A nanobody against 7,8-dihydroneopterin aldolase, explored one step at a time

The target is a 7,8-dihydroneopterin aldolase from Bacteroidota, an enzyme of folate synthesis; the chain used may be one domain of it. The binder is a nanobody of 115 residues. Both chains are numbered sequentially from their first residue, so nanobody positions do not follow antibody schemes.

Target sequence: MQITIKLKKMRFYAYHGLLPQERITGNNFVVEIIFTADVARSLESDNVDDTINYAAVYNLVKAEMAKPSRLLEHVAGRIFSKIKASFPEITSLKVALAKLNPPVGGEVDASEVIITDNGHPQL

Starting nanobody sequence: EVQLVESGGGLVQTGDSLRLSCAASGSVSDENLMAWFRQAPGKQRELVARVGIANRTYYADFAKVRFTISRDTAKQTVYLQMSSLRPEDTAVYYCAVWIYLRDYWGQGTQVTVSS

Structure prediction before any mutation:
């Protein structure tokens, strides 16, 4: 049995961006994580060692969001890679990283990068 | 540049044990997800086991009892200990590593289990 877990709309103030002023003044970001894992034992055992710790996932995201990058996809890639390596029981993973009110010269609510586990379902 | 070289395969009999090794070169560390896969003739490649950060492991159902994945970080080597081998375990065994957003694969080592 596989379980899908979602960490919805994790909010961060962070300093990612191509423009130098973005790396100085910062922006509001939202991160959403969706993963599927084989944790059937946790449904029966009620044992934390048999499941994925949501707080550990949040803390990984927080740590990577604290490290400025120029490109959003670079940050999202770091988050994706760290989660995959930390939880080998994850069978699929989606990382969505949105910059709110991006400085694009027009009215855009958010720019969002989404990385999914496509192409090689066995890794 | 990352290179993976599997070794330890061969011809064995039902009931035997065998240890596969995967020597990694380049920027591989204990923070990388590493895995063993296998591919039997005429079948799709399938996961055997993974080892991740803090040596956390995951096993396919067929491997949970008879196989153990482990890692020696100092040697940049991952192992697959196989016991109670059966003819259906006959396959080419592949080592893989995921670094950042890319996967790298070895050339494989043949394991043949005779009845």
């Amino acid at each position: 049995m596989q379980i899908t877990i979602k960490l919805k709309k994790m909010r961060f103030y962070a300093y990612h961006g191509l423009l130098p002023q973005e790396r100085i003044t910062g922006n509001n970001f939202v991160v959403e994580i969706i993963f599927t894992a084989d944790v059937a034992r946790s449904l029966e055992s009620d044992n934390v060692d048999d499941t994925i710790n949501y707080a550990a996932v949040y803390n990984l995201v927080k740590a990577e969001m604290a490290k400025p990058s120029r490109l959003l996809e670079h940050v999202a890639g770091r988050i994706f890679s760290k989660i995959k390596a930390s939880f080998p029981e994850i069978t699929s993973l989606k990382v969505a990283l949105a910059k709110l009110n991006p400085p694009v010269g027009g009215e855009v609510d958010a720019s969002e990068v989404i990385i999914t586990d496509n192409g090689h379902p066995q890794l | 540049e990352v290179q993976l070289v599997e070794s330890g395969g061969g011809l064995v009999q039902t009931g035997d044990s065998l240890r596969l090794s995967c020597a990694a070169s380049g920027s591989v560390s204990d923070e990388n997800l590493m895995a063993w896969f296998r591919q039997a003739p005429g079948k799709q490649r399938e996961l055997v086991a993974r080892v991740g950060i803090a040596n956390r492991t995951y096993y396919a159902d067929f491997a949970k009892v008879r196989f153990t994945i482990s890692r020696d970080t100092a040697k940049q080597t991952v192992y697959l200990q196989m016991s109670s081998l059966r003819p259906e375990d006959t396959a080419v065994y592949y080592c893989a590593v995921w670094i950042y957003l890319r996967d790298y694969w070895g050339q494989g080592t043949q394991v043949t289990v005779s009845s």

All structures here were modelled, and whether a mutation helped, hurt or made no difference to binding was computed too, not measured.

The site on the target combines a helical stretch, His74 to Ser86, with the loop from Phe87 to Ile90, the tail residues Pro121 to Leu123, and Asp38. It offers greasy patches, positive charge at Lys82 and Lys84, and negative charge at Asp38 and Glu89. In the starting model, the binder's CDR1 placed Glu31 in a salt bridge with the target's Lys82. In CDR2, Arg50 met Pro88, Ile53 lay against Lys82, Ala85 and Ser86, Arg56 paired with Glu89, and Tyr58 reached Asp38. In CDR3, Trp98, Tyr100 and Leu101 covered the helix while Asp103 touched Leu123. Each step below changed the incumbent, the best design so far, and was carried forward only if it was predicted to bind better.

The first step combined A54K in CDR2 with Y100F and D103E in CDR3. Predicted binding was unchanged, so the starting design stayed the incumbent. Residue 54 had no steady contact with the target before or after. Phe100 lost the tyrosine side chain's hydrogen bond to the backbone of His74 but still lay against His74, Gly77 and Arg78, and Glu103 kept touching Leu123. The aromatic ring probably matters more here than the hydroxyl.

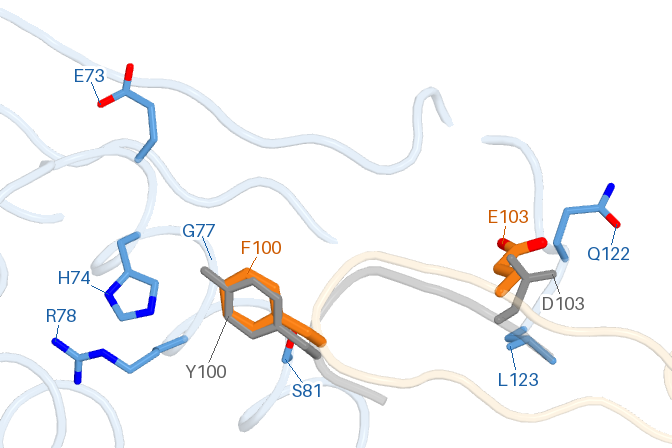
Y100F and D103E near the target's His74, Gly77, Arg78 and Leu123, with the old side chains in gray, the new ones in orange and the target's residues in blue. Here and below, any dashes link polar atoms that lie close in one sampled model; a bond that most other predictions lack is treated as absent in the text.

The second step paired I53Q in CDR2 with Y100N in CDR3. The double mutant is expected to be a weaker binder, and the incumbent stayed. Gln53 kept the backbone pairing with Ala85 and gained a hydrogen bond to Ser86, but lost the isoleucine's packing. Asn100 kept only slight contact with Ser81. A likely reason is that small polar groups cannot replace the greasy and aromatic surface that was lost.

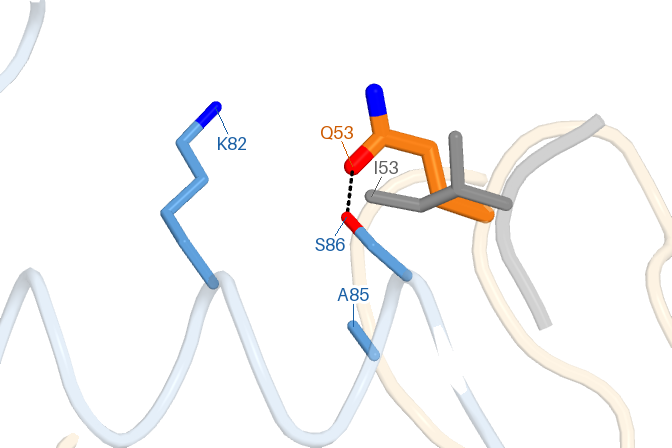
I53Q beside the target's Lys82, Ala85 and Ser86.

The third step was Y100F with D103E, this time without A54K. Predicted affinity again held level, and the incumbent was kept. Phe100 sat as it had in the first step. Glu103 now had only light contact with the stretch from His120 to Leu123, and the framework residue Phe37 lost its contact with Leu123. The agreement between the two steps suggests that A54K had little effect.

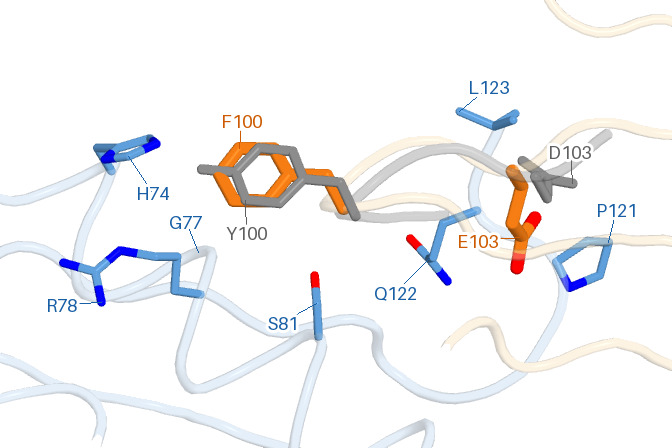
Y100F and D103E near the target's His74, Arg78, Ser81 and Leu123.

The fourth step made two CDR3 mutations, Y100L and D103M. The pair underperformed the incumbent in silico and was dropped. Leu100 kept its backbone hydrogen bond to Ser81 but no longer covered Gly77 and Arg78, while Met103 moved from Leu123 to Gln122. Elsewhere, Phe37 lost Leu123 and Tyr58 lost its hydrogen bond to Asp38. Leucine is greasy but not aromatic, which may be why it did not stand in for tyrosine.

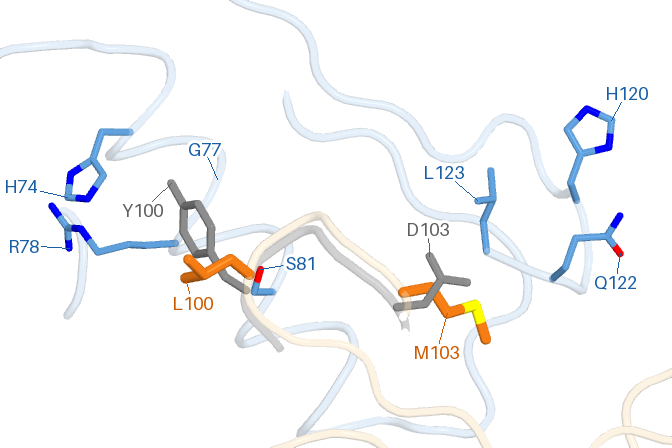
Y100L and D103M near the target's His74, Gly77, Arg78 and Gln122.

The fifth step changed two CDR2 residues, R50K and G52L. Predicted binding was greatly reduced, and the incumbent stayed. Arg50 had bonded to the backbone of Pro88, and Gly52 had sat lightly near Ala85 and Pro88. The model could not place the mutant reliably, so there are no new contacts to compare. Leucine's added bulk in a tight spot is one possible cause.

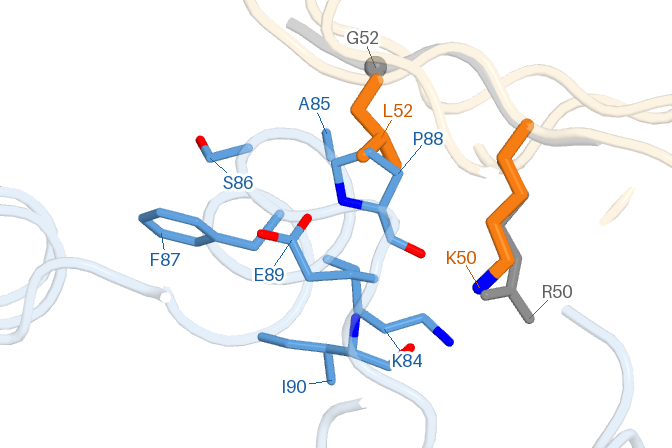
R50K and G52L, laid onto the earlier design's pose, near the target's Ala85, Pro88 and Glu89.

The sixth step joined R50Y in CDR2 to D103S in CDR3. This pair is expected to be a far weaker binder, and it was not kept. Once more the model gave no trustworthy placement. Tyrosine lacks the positive charge of Arg50, which may matter beside Pro88, though D103S changed at the same time and could share the blame.

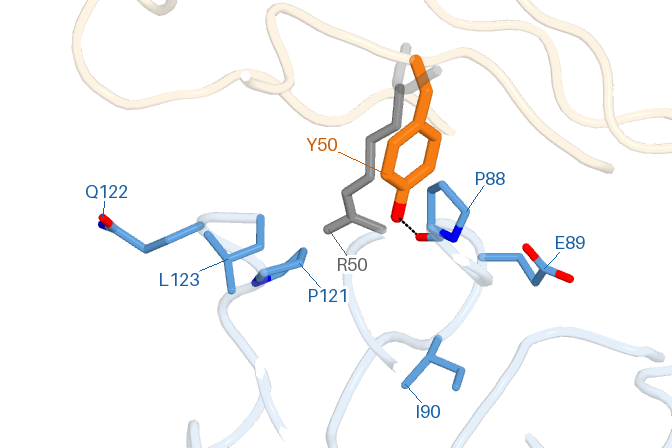
R50Y near the target's Pro88, Glu89, Ile90 and Leu123.

The seventh step combined I53F in CDR2 with Y100T in CDR3. Predicted affinity decreased, leaving the incumbent in place. Phe53 kept the backbone pairing with Ala85 but lost the side-chain packing on Lys82, Ala85 and Ser86, and Thr100 kept only its backbone bond to Ser81. Phenylalanine is probably too large for the space isoleucine filled, and threonine too small for the tyrosine's.

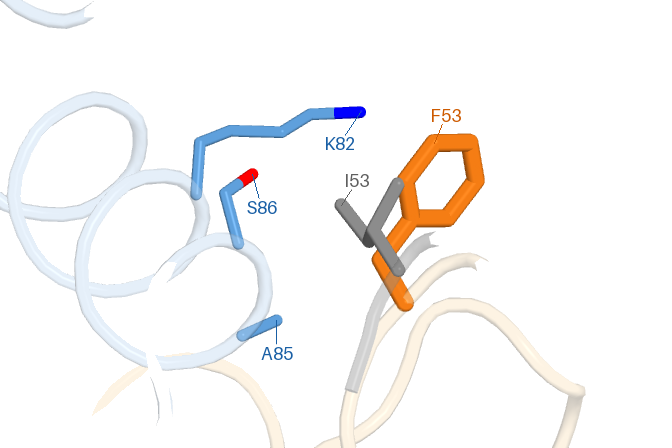
I53F beside the target's Lys82, Ala85 and Ser86.

The eighth step paired E31D in CDR1 with W98Q in CDR3. The double mutant outperformed the incumbent in silico and replaced it. The shorter Asp31 lost the salt bridge to Lys82 and only grazed Ala85. Gln98 left Phe80 and Lys84 for Leu123, which Arg50 now touched as well. These contacts do not clearly explain the gain, and the two mutations were not separated.

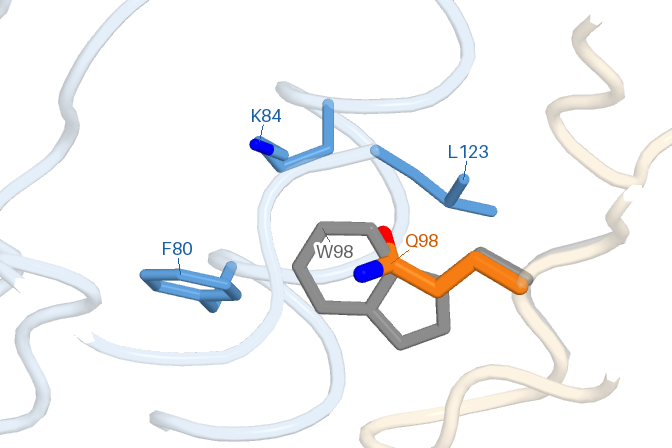
W98Q near the target's Phe80, Lys84 and Leu123.

The ninth step, on this new incumbent, put G52I and I53E side by side in CDR2. Predicted binding fell sharply, and the incumbent stayed. No dependable pose came out of the model, so the new contacts are unknown. Ile53 had rested on Ala85 and its neighbors; a charged side chain there would be a poor match for that greasy contact, and Ile52 also added bulk.

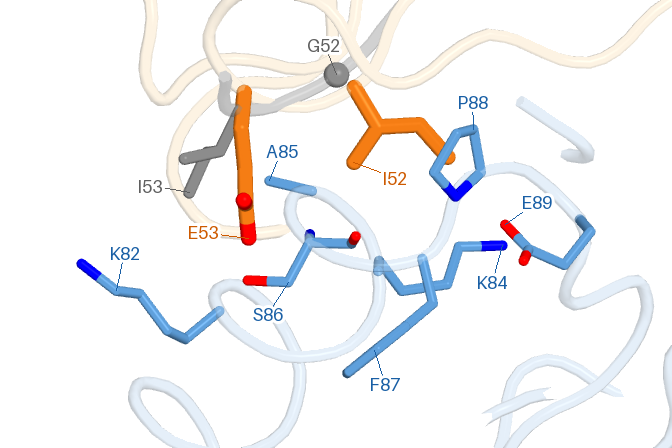
G52I and I53E, laid onto the earlier design's pose, near the target's Lys82, Ala85, Ser86 and Pro88.

The tenth step brought Y100F and D103E back, now alongside Asp31 and Gln98. The result is expected to be a stronger binder, and it became the incumbent. Phe100 lay against His74, Gly77 and Arg78, while Glu103 packed on Gln122 and Leu123 and its side chain bonded to the backbone of Leu123. The same pair had been neutral before, so its value seems to depend on the surrounding residues.

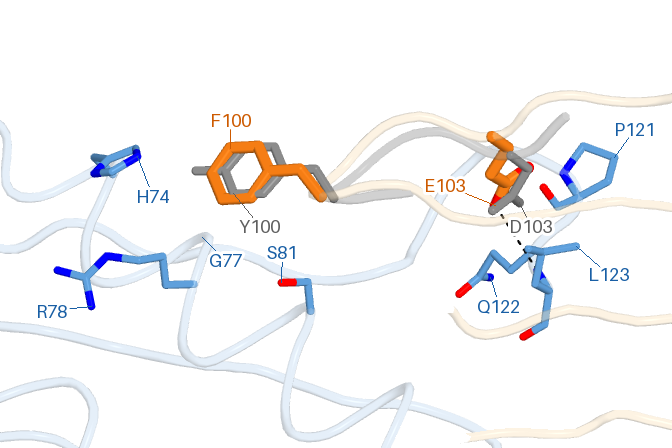
Y100F and D103E near the target's His74, Arg78, Gln122 and Leu123.

The eleventh step carried L33M in CDR1, I53V in CDR2 and L101D in CDR3. Predicted affinity decreased by a wide margin, and the incumbent stayed. Met33 lost only Pro88, and Val53 held on to Ala85 and Ser86. Asp101 gave up Gly77 and Phe80, keeping Ile115. A negative charge among greasy neighbors is the likeliest problem, though the three were not tested apart.

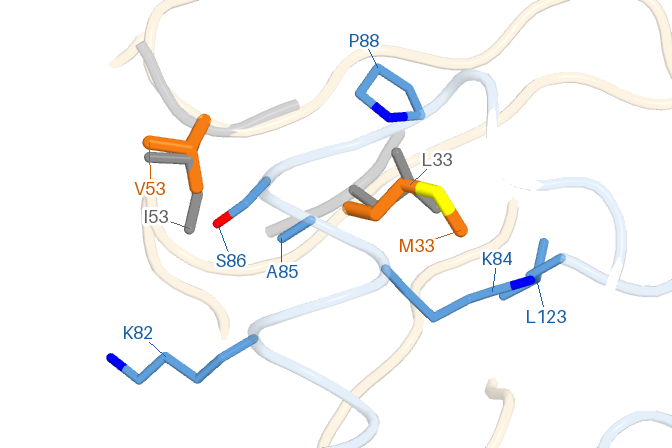
L33M and I53V near the target's Lys84, Ala85, Ser86 and Pro88.

The twelfth step made three CDR3 mutations, V97I, F100D and L101G. The triple mutant underperformed in silico and was set aside. Asp100 lost the aromatic packing on His74, Gly77 and Arg78, and Gly101 lost its side-chain contacts. Both residues made backbone hydrogen bonds to Ser81, and Gly101 also paired with Gly77. Tyr58 let go of Asp38. It seems that the new backbone bonds did not make up for the lost side-chain surface.

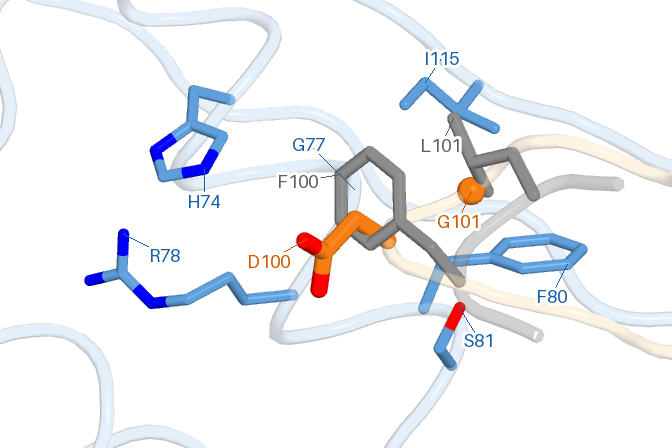
F100D and L101G near the target's His74, Gly77, Phe80 and Ile115.

The thirteenth step altered two CDR2 residues, R50Y and Y58E. It is expected to be a much weaker binder, so the incumbent held. In that incumbent, Arg50 bonded to the backbones of Pro88, Ile90 and Leu123, and Tyr58 bonded to Asp38. The mutant's pose was too uncertain to read. Glu58 would bring a negative charge toward the negative Asp38, a plausible source of repulsion.

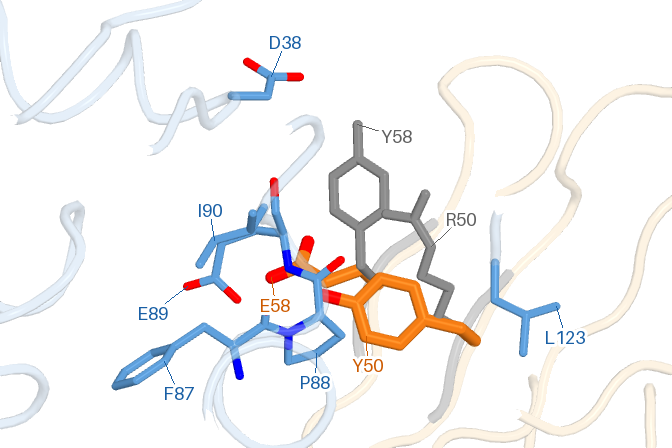
R50Y and Y58E, laid onto the earlier design's pose, near the target's Asp38, Pro88, Glu89 and Leu123.

The fourteenth step combined Q98L and E103D, both in CDR3. Predicted binding was unchanged, and the incumbent was retained. Leu98 kept Leu123 and added contact with Lys84. Asp103 still touched Leu123 but lost Gln122 and the hydrogen bond to Leu123's backbone. The gain at one position may have offset the loss at the other.

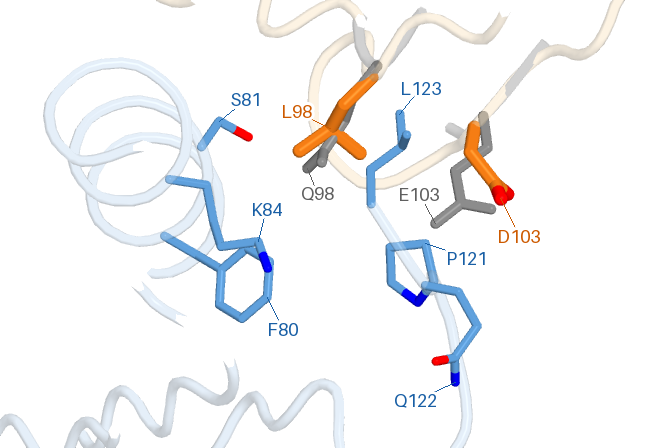
Q98L and E103D near the target's Lys84, Gln122 and Leu123.

The fifteenth step tried R50K in CDR2 with E103D in CDR3. Predicted affinity stayed where it was, as did the incumbent. Lys50 still bonded to the backbones of Pro88 and Ile90 but gave up Leu123, and Asp103 kept its bond to Leu123's backbone. Lysine probably serves because it keeps a long, positively charged side chain.

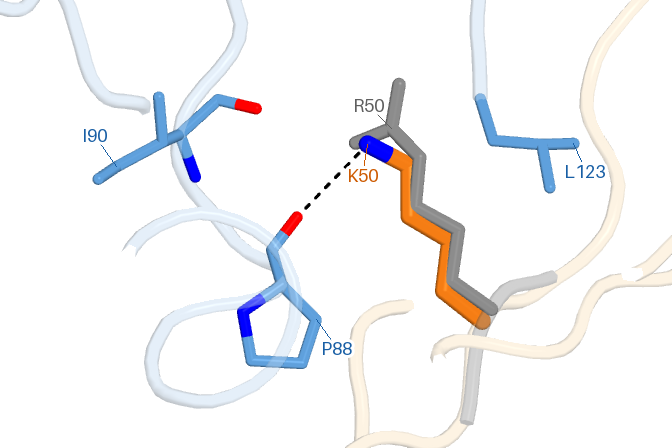
R50K near the target's Pro88, Ile90 and Leu123.

The sixteenth step paired Y58D in CDR2 with L101E in CDR3. Predicted binding was heavily reduced, and the incumbent remained. The mutant could not be modelled with confidence. Both changes put a negative charge where a large, mostly greasy side chain had been, with Asp58 facing Asp38, and either could be responsible.

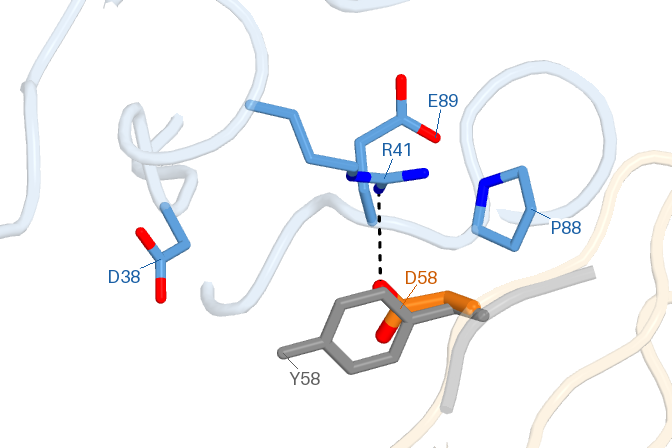
Y58D near the target's Asp38, Arg41, Pro88 and Glu89.

The seventeenth step joined D31L in CDR1 to T57Q in CDR2. The pair is expected to be a weaker binder, and it was discarded. Leu31 had no steady contact, and Gln57 touched Pro88 as lightly as threonine had. Arg56 lost its hydrogen bond to the backbone of Ser86. Removing a negative charge near Lys82 may have contributed.

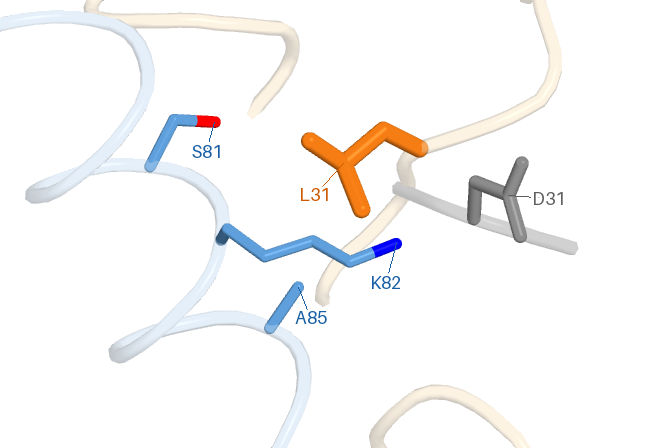
D31L near the target's Ser81, Lys82 and Ala85.

The eighteenth step combined D31E in CDR1 with Q98L and E103A in CDR3. The triple mutant outperformed the incumbent in silico and took its place. Glu31 regained the salt bridge with Lys82, and Leu98 packed on Lys84 and Leu123. Ala103 still packed on Gln122 and Leu123, with a backbone hydrogen bond to Gln122. The restored pairing of opposite charges is a reasonable part of the explanation, but the three mutations were not separated.

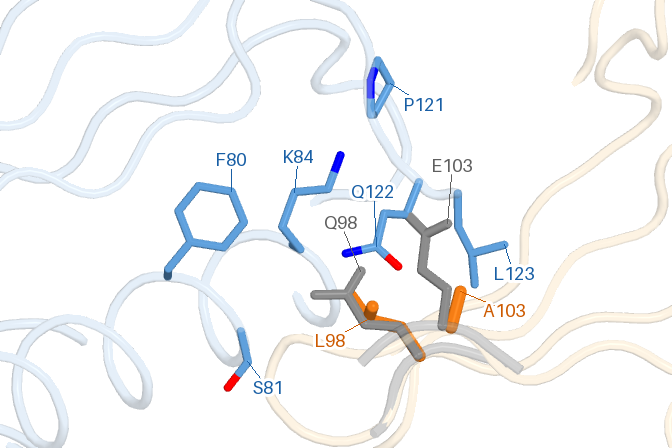
Q98L and E103A near the target's Lys84, Gln122 and Leu123.

The nineteenth step changed two CDR2 residues, I53R and Y58I. Predicted affinity dropped steeply, and the incumbent stayed. Arg53 kept the backbone pairing with Ala85 but lost the packing, and the salt bridge between Glu31 and Lys82 disappeared. Ile58 kept Pro88 and Glu89 but lost Asp38. A positive charge near Lys82 may have been unfavorable.

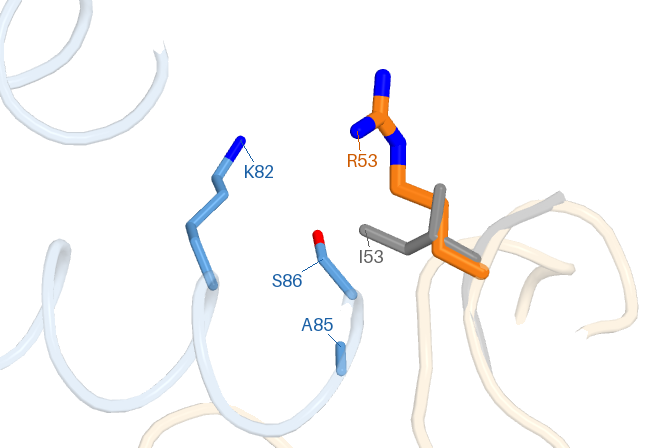
I53R beside the target's Lys82, Ala85 and Ser86.

The best design overall was therefore the one from the eighteenth step. It differs from the start by W98L, Y100F and D103A, with Glu31 back in its original form, and is predicted to bind far better than the starting nanobody.

Final nanobody sequence: EVQLVESGGGLVQTGDSLRLSCAASGSVSDENLMAWFRQAPGKQRELVARVGIANRTYYADFAKVRFTISRDTAKQTVYLQMSSLRPEDTAVYYCAVLIFLRAYWGQGTQVTVSS

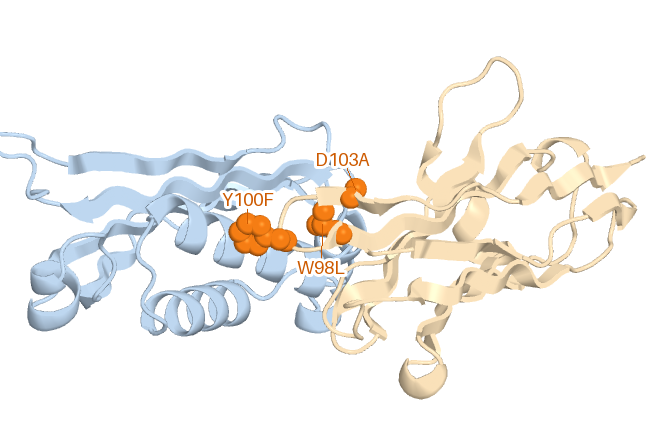
The whole final complex, with the target in pale blue, the binder in pale orange and the side chains that differ from the start as orange spheres.

For this target, the predictions favor a binder that matches each patch with its own kind of side chain. At position 100, an aromatic ring should cover His74, Gly77 and Arg78: phenylalanine served as well as tyrosine or better, while asparagine, leucine, threonine and aspartate all came in weaker combinations. At 101, leucine suits the greasy area around Gly77 and Phe80; aspartate, glutamate and glycine each appeared in losing sets. At 53, isoleucine fits against Lys82, Ala85 and Ser86, and every set that replaced it did worse, though always with other changes present.

Position 50 wants a long, positive side chain near Pro88. Lysine was tolerated once, but it failed alongside G52L, and tyrosine failed twice. Tyrosine at 58 serves both Asp38 and Pro88, and acidic residues there are best avoided. Glutamate at 31 can pair with Lys82. Glycine at 52 is worth keeping, since both bulkier replacements came in sets that fared far worse. Positions 98 and 103 are more adjustable: leucine at 98 and alanine at 103 work in the final design, but their separate contributions remain unknown.